Target, a plasmid stabilization system protein from Chitinophagaceae: MPYKLVYFDEVKQDIKEAKEWYRLQLKGLEKRFAQDIKTTILRLKERPTVHAIRYKNVRIAHPDIFPYAIHFYIDESSQTIVITAITHNSRNPIFSQKRT

Starting antibody Fv, with heavy (HC) and light (LC) variable domains, each numbered sequentially: VH: QVQLVQSGAEVKKPGSSVKVSCKASGYTFKLYAIHWVRQAPGQGLEWIGWIFAEINMTEYNEKFKGKATITADESTNTAYMELSSLRSEDTAVYYCARREGGRGLAYWGQGTLVTVSS VL: DIQMTQSPSTLSASVGDRVTITCRSSQSLLDDDGENNLEWYQQKPGKAPKLLIYKASNLASGVPARFSGSGSGTEFTLTISSLQPDDFATYYCFQNFGFKLTFGQGTKVEVK

This is the structural model for those sequences.
Amino acid sequence: MPYKLVYFDEVKQDIKEAKEWYRLQLKGLEKRFAQDIKTTILRLKERPTVHAIRYKNVRIAHPDIFPYAIHFYIDESSQTIVITAITHNSRNPIFSQKRT
Amino acid sequence: QVQLVQSGAEVKKPGSSVKVSCKASGYTFKLYAIHWVRQAPGQGLEWIGWIFAEINMTEYNEKFKGKATITADESTNTAYMELSSLRSEDTAVYYCARREGGRGLAYWGQGTLVTVSS
Amino acid sequence: DIQMTQSPSTLSASVGDRVTITCRSSQSLLDDDGENNLEWYQQKPGKAPKLLIYKASNLASGVPARFSGSGSGTEFTLTISSLQPDDFATYYCFQNFGFKLTFGQGTKVEVK
Repeated sequence: MPYKLVYFDEVKQDIKEAKEWYRLQLKGLEKRFAQDIKTTILRLKERPTVHAIRYKNVRIAHPDIFPYAIHFYIDESSQTIVITAITHNSRNPIFSQKRT
Repeated sequence: QVQLVQSGAEVKKPGSSVKVSCKASGYTFKLYAIHWVRQAPGQGLEWIGWIFAEINMTEYNEKFKGKATITADESTNTAYMELSSLRSEDTAVYYCARREGGRGLAYWGQGTLVTVSS
Repeated sequence: DIQMTQSPSTLSASVGDRVTITCRSSQSLLDDDGENNLEWYQQKPGKAPKLLIYKASNLASGVPARFSGSGSGTEFTLTISSLQPDDFATYYCFQNFGFKLTFGQGTKVEVK
């Protein structure tokens, strides 16, 4: 059984803000950001445990191009991957850690 | 107080190369693309290309592919543009510029005159 | 690549005149958010260009109200409602639709 994906409500805003930033810098760059995130999420669904736990029960996956971190944990009892945050690597991570 | 300060004027011989620098201050350098624009004497503005250091991405006007190479050094907050195989038609003022988000190129360097003569 | 064509190339005018400059793009600059990715720049001899208008019609900070931009899609206009001595300069349109950007060839506004 493949893992199910569930997102914290805040992740929608995380993606919206990042896309808006890149779009304002160079039109079309937001689409490349979105594809990089999508590709990374598909990879972490296949092998989520190759990503080490970084804090509490949360693991981090990194996109190939954009300097972001995809924060997630695994609920093995429900076979669910829970995406908790998508954050810029240079920003303060305290806000994403407080979500969990 | 975003500032872009460019290197000084250069006089070069045909066939040589030149590297123009653009030192940025007053903002987080890697988070914004730096654009390069040229203006030959008595002529209009031409966009050369941009670099976005955060993602190590560049884009060039096709006219300048193979002529210009744009790089950045995050440790010194400096963008560079190198022109190779210089010819007399490469004589121009070269500007670096940065966008104010979706509001266009609001910040410009002072320009660097590159003169190519024998 | 998107081609940008300005008209006229040179314009002779007097202080107080209404001045109109036209810019045409080879492709629509209207994006899927409804914004026109067209800017206008002013340049005086020996100086870097100055941003006047962004998104076809929005005045940049500190730009006098006598400047206005209009148009959509492939045709755009810069208007100076009452030309002042400080407005004798060269004006460029500039498209920022996508990753490859293009200036128009410029329009010189000079004293009649």

The site centers on target residues Glu20 to Arg32, a stretch of helix and loop, with Ile65, Phe66, Pro67 and His88 alongside. Each candidate is built on the best design so far, the template, and compared with it. All structures and effects on binding come from computation, not experiment.

Problem: What happens to binding when the binder carries HC Ala33→Leu/HC Ile55→Tyr/LC Asp31→Glu?

Solution: Predicted binding deteriorates sharply. In the template, HC Ala33 rests against target Leu26, HC Ile55 against Leu29 and Phe66, and LC Asp31 forms a salt bridge with Lys27. All three side chains grow, so crowding is plausible, but the candidate has no reliable pose and no single substitution can be blamed.

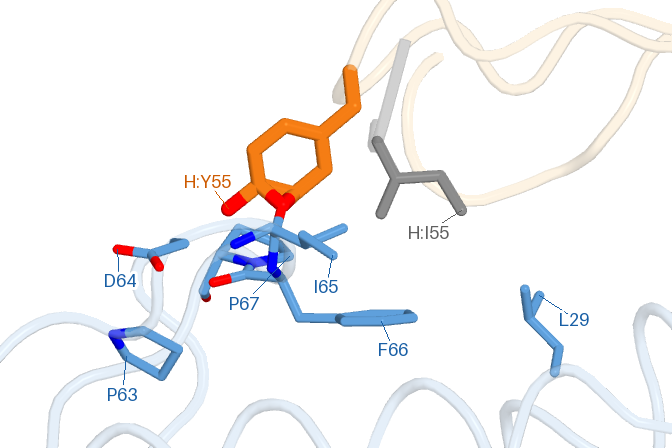
HC Ile55→Tyr near target Leu29, Ile65 and Phe66, with the old side chain gray, the new one orange and target residues blue. Throughout, dashed lines are the polar contacts of just the one model drawn; the description keeps to bonds found in a majority of the models.

Problem: What would you expect LC Phe99→Trp to do to the strength of binding?

Solution: Probably weaken it. This CDR-L3 phenylalanine lies against target Gly28, Leu29 and Arg32. Tryptophan keeps those contacts, reaches Leu26 and hydrogen-bonds to the Lys27 backbone. The added contacts do not explain the loss, though the larger ring may fit awkwardly.

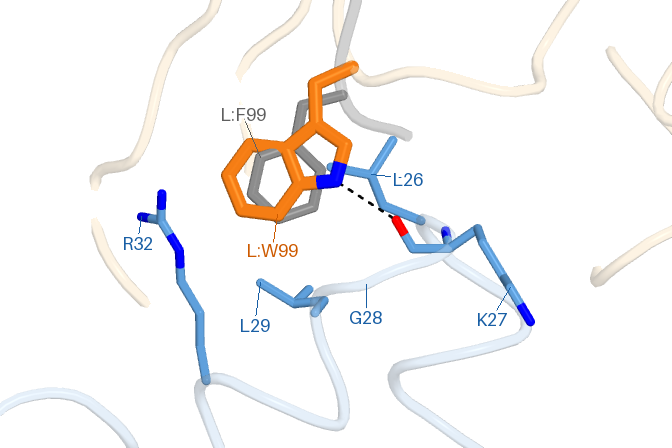
LC Phe99→Trp beside target Leu26 through Leu29 and Arg32.

Problem: Say whether HC Gly101→Val/HC Gly102→Leu/LC Phe99→Tyr raises predicted binding.

Solution: It doesn't; it lowers it greatly, and no dependable pose emerges. The two CDR-H3 glycines only graze target Leu24. Branched side chains could restrict that loop, or the tyrosine hydroxyl could be poorly accommodated, but these effects cannot be separated.

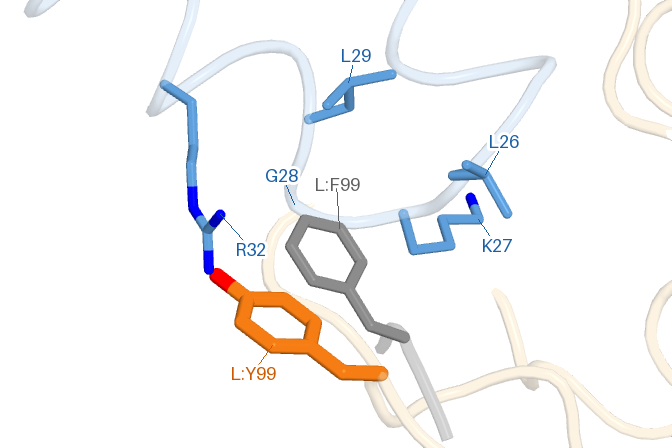
LC Phe99→Tyr, laid onto the template's pose, near target Gly28, Leu29 and Arg32.

Problem: Is the interaction likely to be reinforced by HC Ile55→Pro?

Solution: No, likely badly undermined. Isoleucine in CDR-H2 covers a hydrophobic patch formed by target Leu29 and Phe66. Proline has less reach and constrains the backbone, either of which might spoil the fit, although the model cannot place this candidate with confidence.

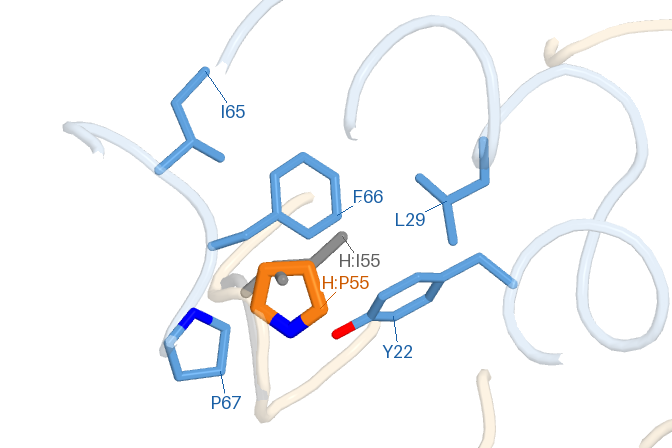
HC Ile55→Pro near target Leu29, Ile65 and Phe66.

Problem: Does HC Gly102→Arg give better affinity than the template has?

Solution: No, poorer predicted affinity. Arginine lies against target Leu24, which glycine only brushed, but brings its positive charge near Arg23 and Lys27. Repulsion may outweigh the packing. A hydrogen bond from HC Lys30 to target Ser90 also disappears.

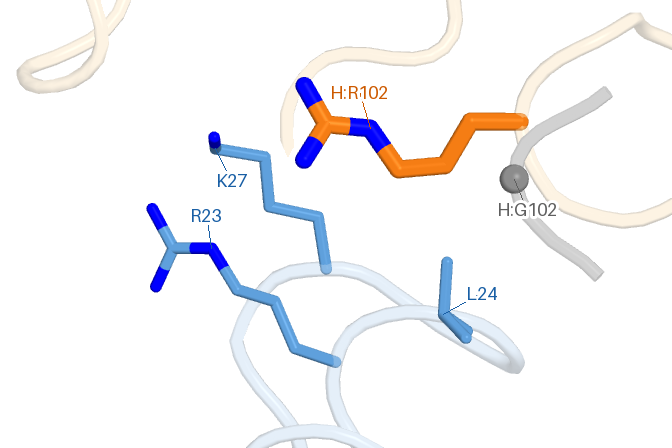
HC Gly102→Arg near target Arg23, Leu24 and Lys27.

Problem: How does binding respond to LC Asp33→Lys?

Solution: It probably improves, and this candidate becomes the template. The CDR-L1 aspartate formed a salt bridge with target Arg23, whereas lysine simply packs against that residue. The HC Lys30 bond to target Ser90 is lost too. These contacts do not account for the gain, but they suggest that neither polar interaction is essential.

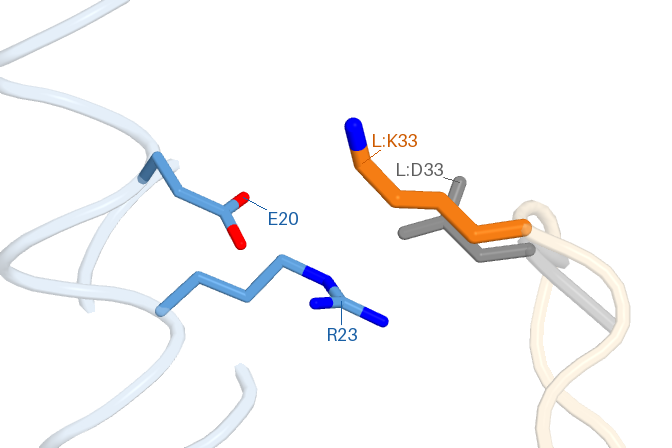
LC Asp33→Lys beside target Glu20 and Arg23.

Problem: What, if anything, would you expect LC Phe99→Leu to do to binding?

Solution: Probably very little, so the template stays. Phenylalanine now contacts target Leu26, Gly28, Leu29 and Arg32, and leucine keeps all but Gly28. A smaller hydrophobic side chain appears sufficient here.

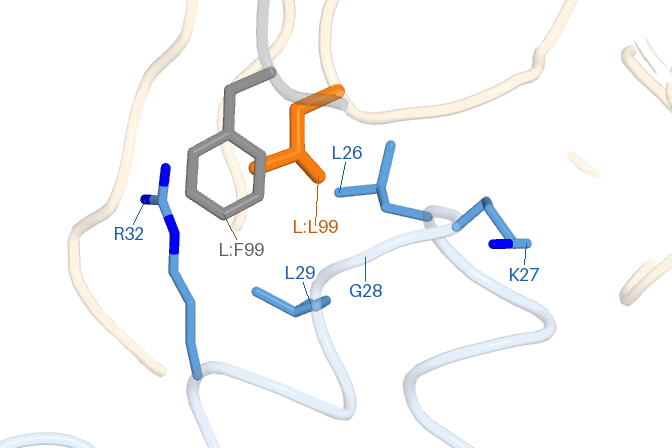
LC Phe99→Leu beside target Leu26, Gly28, Leu29 and Arg32.

Problem: Say whether HC Ile55→Phe raises predicted binding.

Solution: It doesn't; it lowers it steeply. Isoleucine nestles against target Leu29, Ile65 and Phe66, while the ring meets Tyr22, Phe66 and Pro67. HC Glu54 loses its hydrogen bond to target Tyr22, although HC Lys30 regains Ser90. Shape seems to matter here as well as hydrophobicity, since the ring leaves part of the patch and may disturb its neighbor.

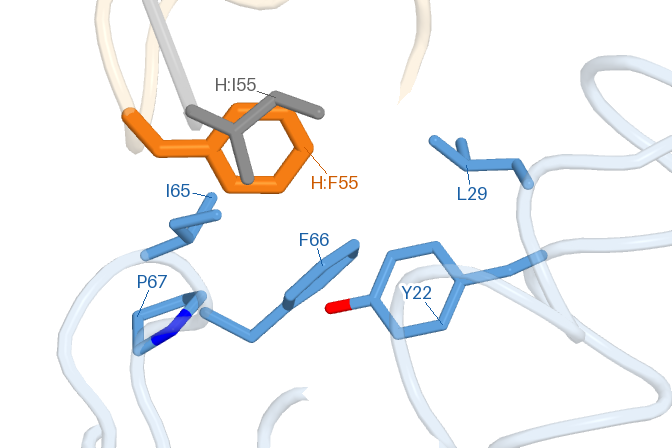
HC Ile55→Phe among target Tyr22, Leu29, Ile65, Phe66 and Pro67.

Problem: Is HC Tyr32→Leu likely to reinforce the interaction?

Solution: No, it likely leaves it much as it is, and is not kept. The CDR-H1 tyrosine touches target Trp21 and Gln25, leucine only Trp21. HC Phe52 picks up target Trp21 and Leu26 while HC Ile55 loses Leu29, so gains and losses may cancel.

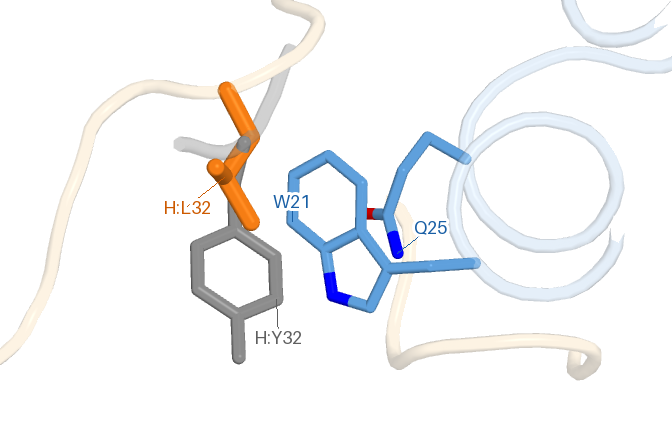
HC Tyr32→Leu beside target Trp21 and Gln25.

Problem: Does LC Asp31→Ile give the binder better affinity?

Solution: No, far poorer predicted affinity, with no trustworthy pose. In the template, this aspartate forms salt bridges with both target Arg23 and Lys27. Isoleucine can pair with neither, which probably accounts for the loss.

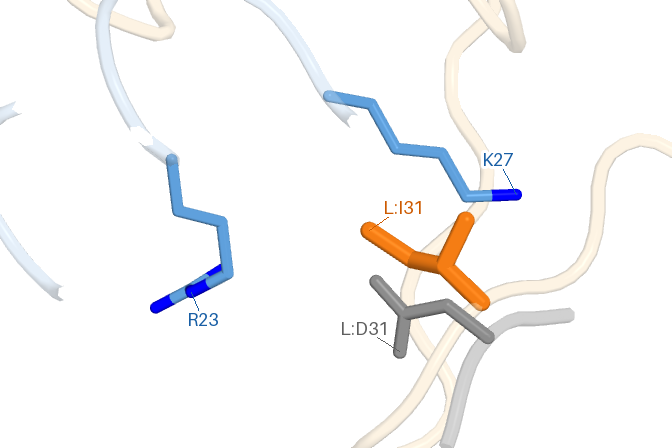
LC Asp31→Ile near target Arg23 and Lys27.

Problem: What happens to binding with HC Arg99→Tyr/HC Gly101→Glu/LC Gly98→Phe?

Solution: It probably deteriorates. HC Tyr99 skims target Leu24 and Gln25, as arginine did. HC Glu101 settles against target Leu24, and LC Phe98 against Lys27 and Gly28, where the glycines made little contact. However, HC Ile55 loses target Leu29, and LC Glu35 loses a salt bridge to Arg23. The added bulk may displace more useful contacts, though no one substitution is singled out.

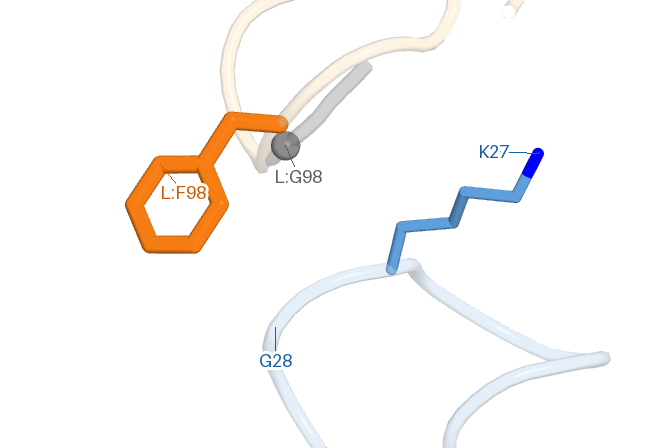
LC Gly98→Phe beside target Lys27 and Gly28.

Problem: What would you expect HC Glu54→Ile to do to the strength of binding?

Solution: Probably weaken it severely; no credible pose is found. This CDR-H2 glutamate hydrogen-bonds to target Tyr22 and His88 and rests against Pro67 and His88. An isoleucine side chain cannot accept hydrogen bonds, so a polar anchor is presumably lost.

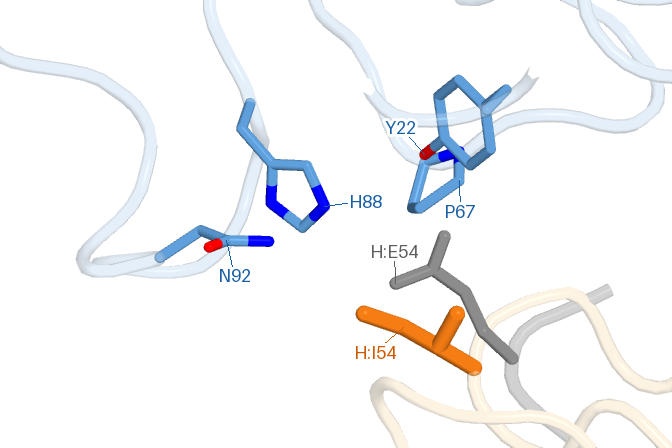
HC Glu54→Ile near target Tyr22, Pro67 and His88.

Problem: Say whether HC Leu31→His raises predicted binding.

Solution: It does, and the substitution joins LC Lys33 in the template. Leucine in CDR-H1 makes only glancing contact with target Trp21, Gln25 and His88. Histidine does the same and also brushes Ser90. A polar ring may suit this partly polar rim, but such light contacts explain little.

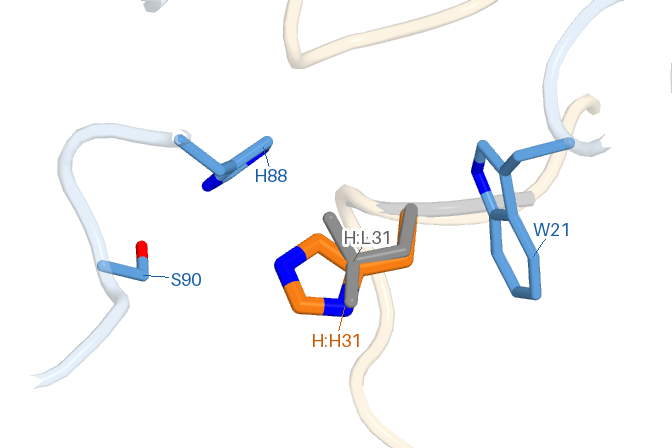
HC Leu31→His near target Trp21, His88 and Ser90.

Problem: Is the interaction likely to be reinforced by HC Phe52→Trp/HC Ile55→Tyr/LC Lys33→Arg?

Solution: No, likely greatly undermined, and the pose is unresolved. In the template, HC Phe52 and Ile55 both press on target Leu29, with Phe52 also meeting Tyr22 and Gln25, while LC Lys33 lies along the like-charged Arg23. The earlier phenylalanine result makes a ring at HC 55 suspect, but the other substitutions may contribute.

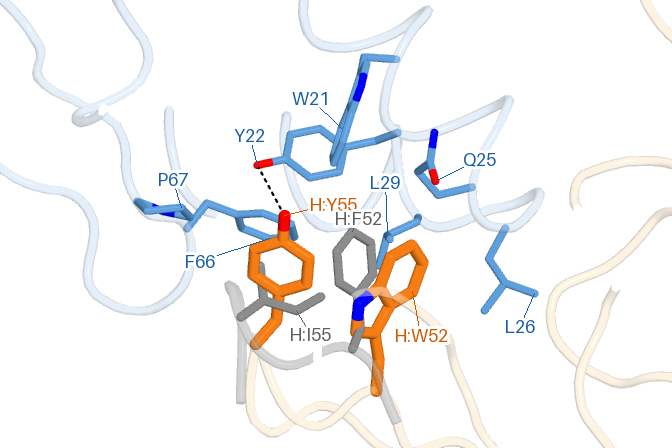
HC Phe52→Trp/HC Ile55→Tyr near target Tyr22, Gln25, Leu29 and Phe66.

Problem: Does HC Gly101→Ala/LC Asn37→Ser/LC Phe99→Leu give better affinity than the template has?

Solution: Yes, better predicted affinity, and all three are carried forward. HC Ala101 lightly touches target Leu24 and Gln25, and neighboring HC Gly102 gains a backbone-to-backbone hydrogen bond with Leu24. LC Ser37 preserves asparagine's hydrogen bond and packing with target Lys27. LC Leu99 keeps target Gly28, Leu29 and Arg32 but gives up Leu26 and Lys27, and HC Tyr32 loses Trp21. The new backbone bond may help, but the credit belongs to the set, and leucine alone was neutral earlier.

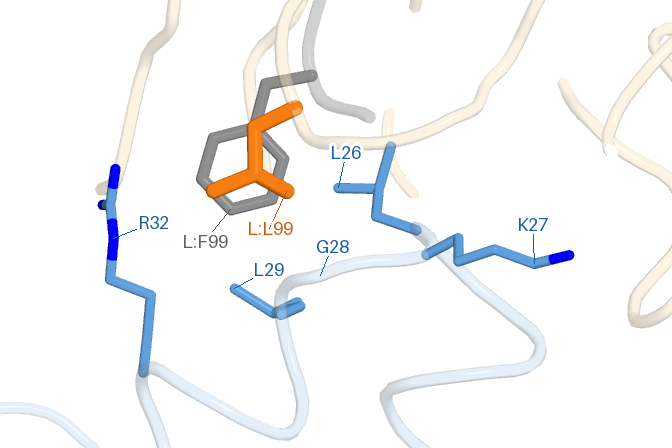
LC Phe99→Leu beside target Leu26 through Leu29 and Arg32.

Problem: What happens to binding when the binder carries HC Gly102→Arg/LC Asp31→Arg/LC Leu99→Trp?

Solution: Predicted binding falls drastically, with no convincing pose. The candidate alters the glycine bonded to target Leu24, reverses the charge paired with Arg23 and Lys27, and enlarges the side chain against Gly28, Leu29 and Arg32. Repulsion and crowding both fit earlier results, but their shares are unknown.

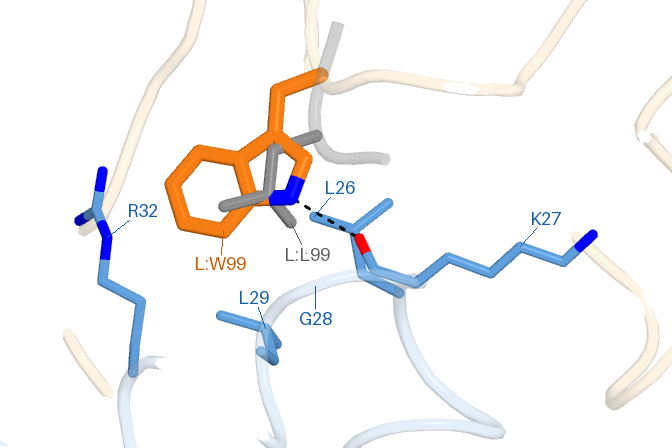
LC Leu99→Trp near target Gly28, Leu29 and Arg32.

The best design carries HC Leu31→His/HC Gly101→Ala/LC Asp33→Lys/LC Asn37→Ser/LC Phe99→Leu. It is predicted to bind far better than the starting antibody, and its modelled interface is moderately confident.

Its sequence: VH: QVQLVQSGAEVKKPGSSVKVSCKASGYTFKHYAIHWVRQAPGQGLEWIGWIFAEINMTEYNEKFKGKATITADESTNTAYMELSSLRSEDTAVYYCARREAGRGLAYWGQGTLVTVSS VL: DIQMTQSPSTLSASVGDRVTITCRSSQSLLDDKGENSLEWYQQKPGKAPKLLIYKASNLASGVPARFSGSGSGTEFTLTISSLQPDDFATYYCFQNFGLKLTFGQGTKVEVK

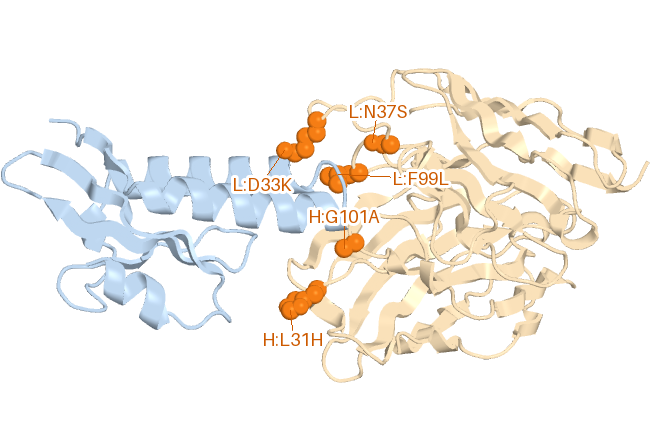
The whole final complex, with the target pale blue, the binder pale orange and side chains that differ from the start as orange spheres.

The predictions favor a binder with two polar anchors: glutamate at HC 54 for target Tyr22 and His88, and aspartate at LC 31 for Arg23 and Lys27. They also favor isoleucine at HC 55 on target Leu29, Ile65 and Phe66. HC Ala33, Trp50, Phe52 and Met57 complete the modelled cover of target Leu26 and Leu29, though none was varied alone.

Around this core, they favor leucine or phenylalanine at LC 99, histidine at HC 31 and lysine at LC 33. Small residues at HC 101 and 102 accompany the backbone bond to target Leu24, and serine at LC 37 suffices for a hydrogen bond to Lys27.

They disfavor a hydrophobic replacement for either anchor, proline or an aromatic ring at HC 55, tryptophan at LC 99 and arginine at HC 102. Charge is best judged position by position, and extra contacts alone do not ensure better predicted binding.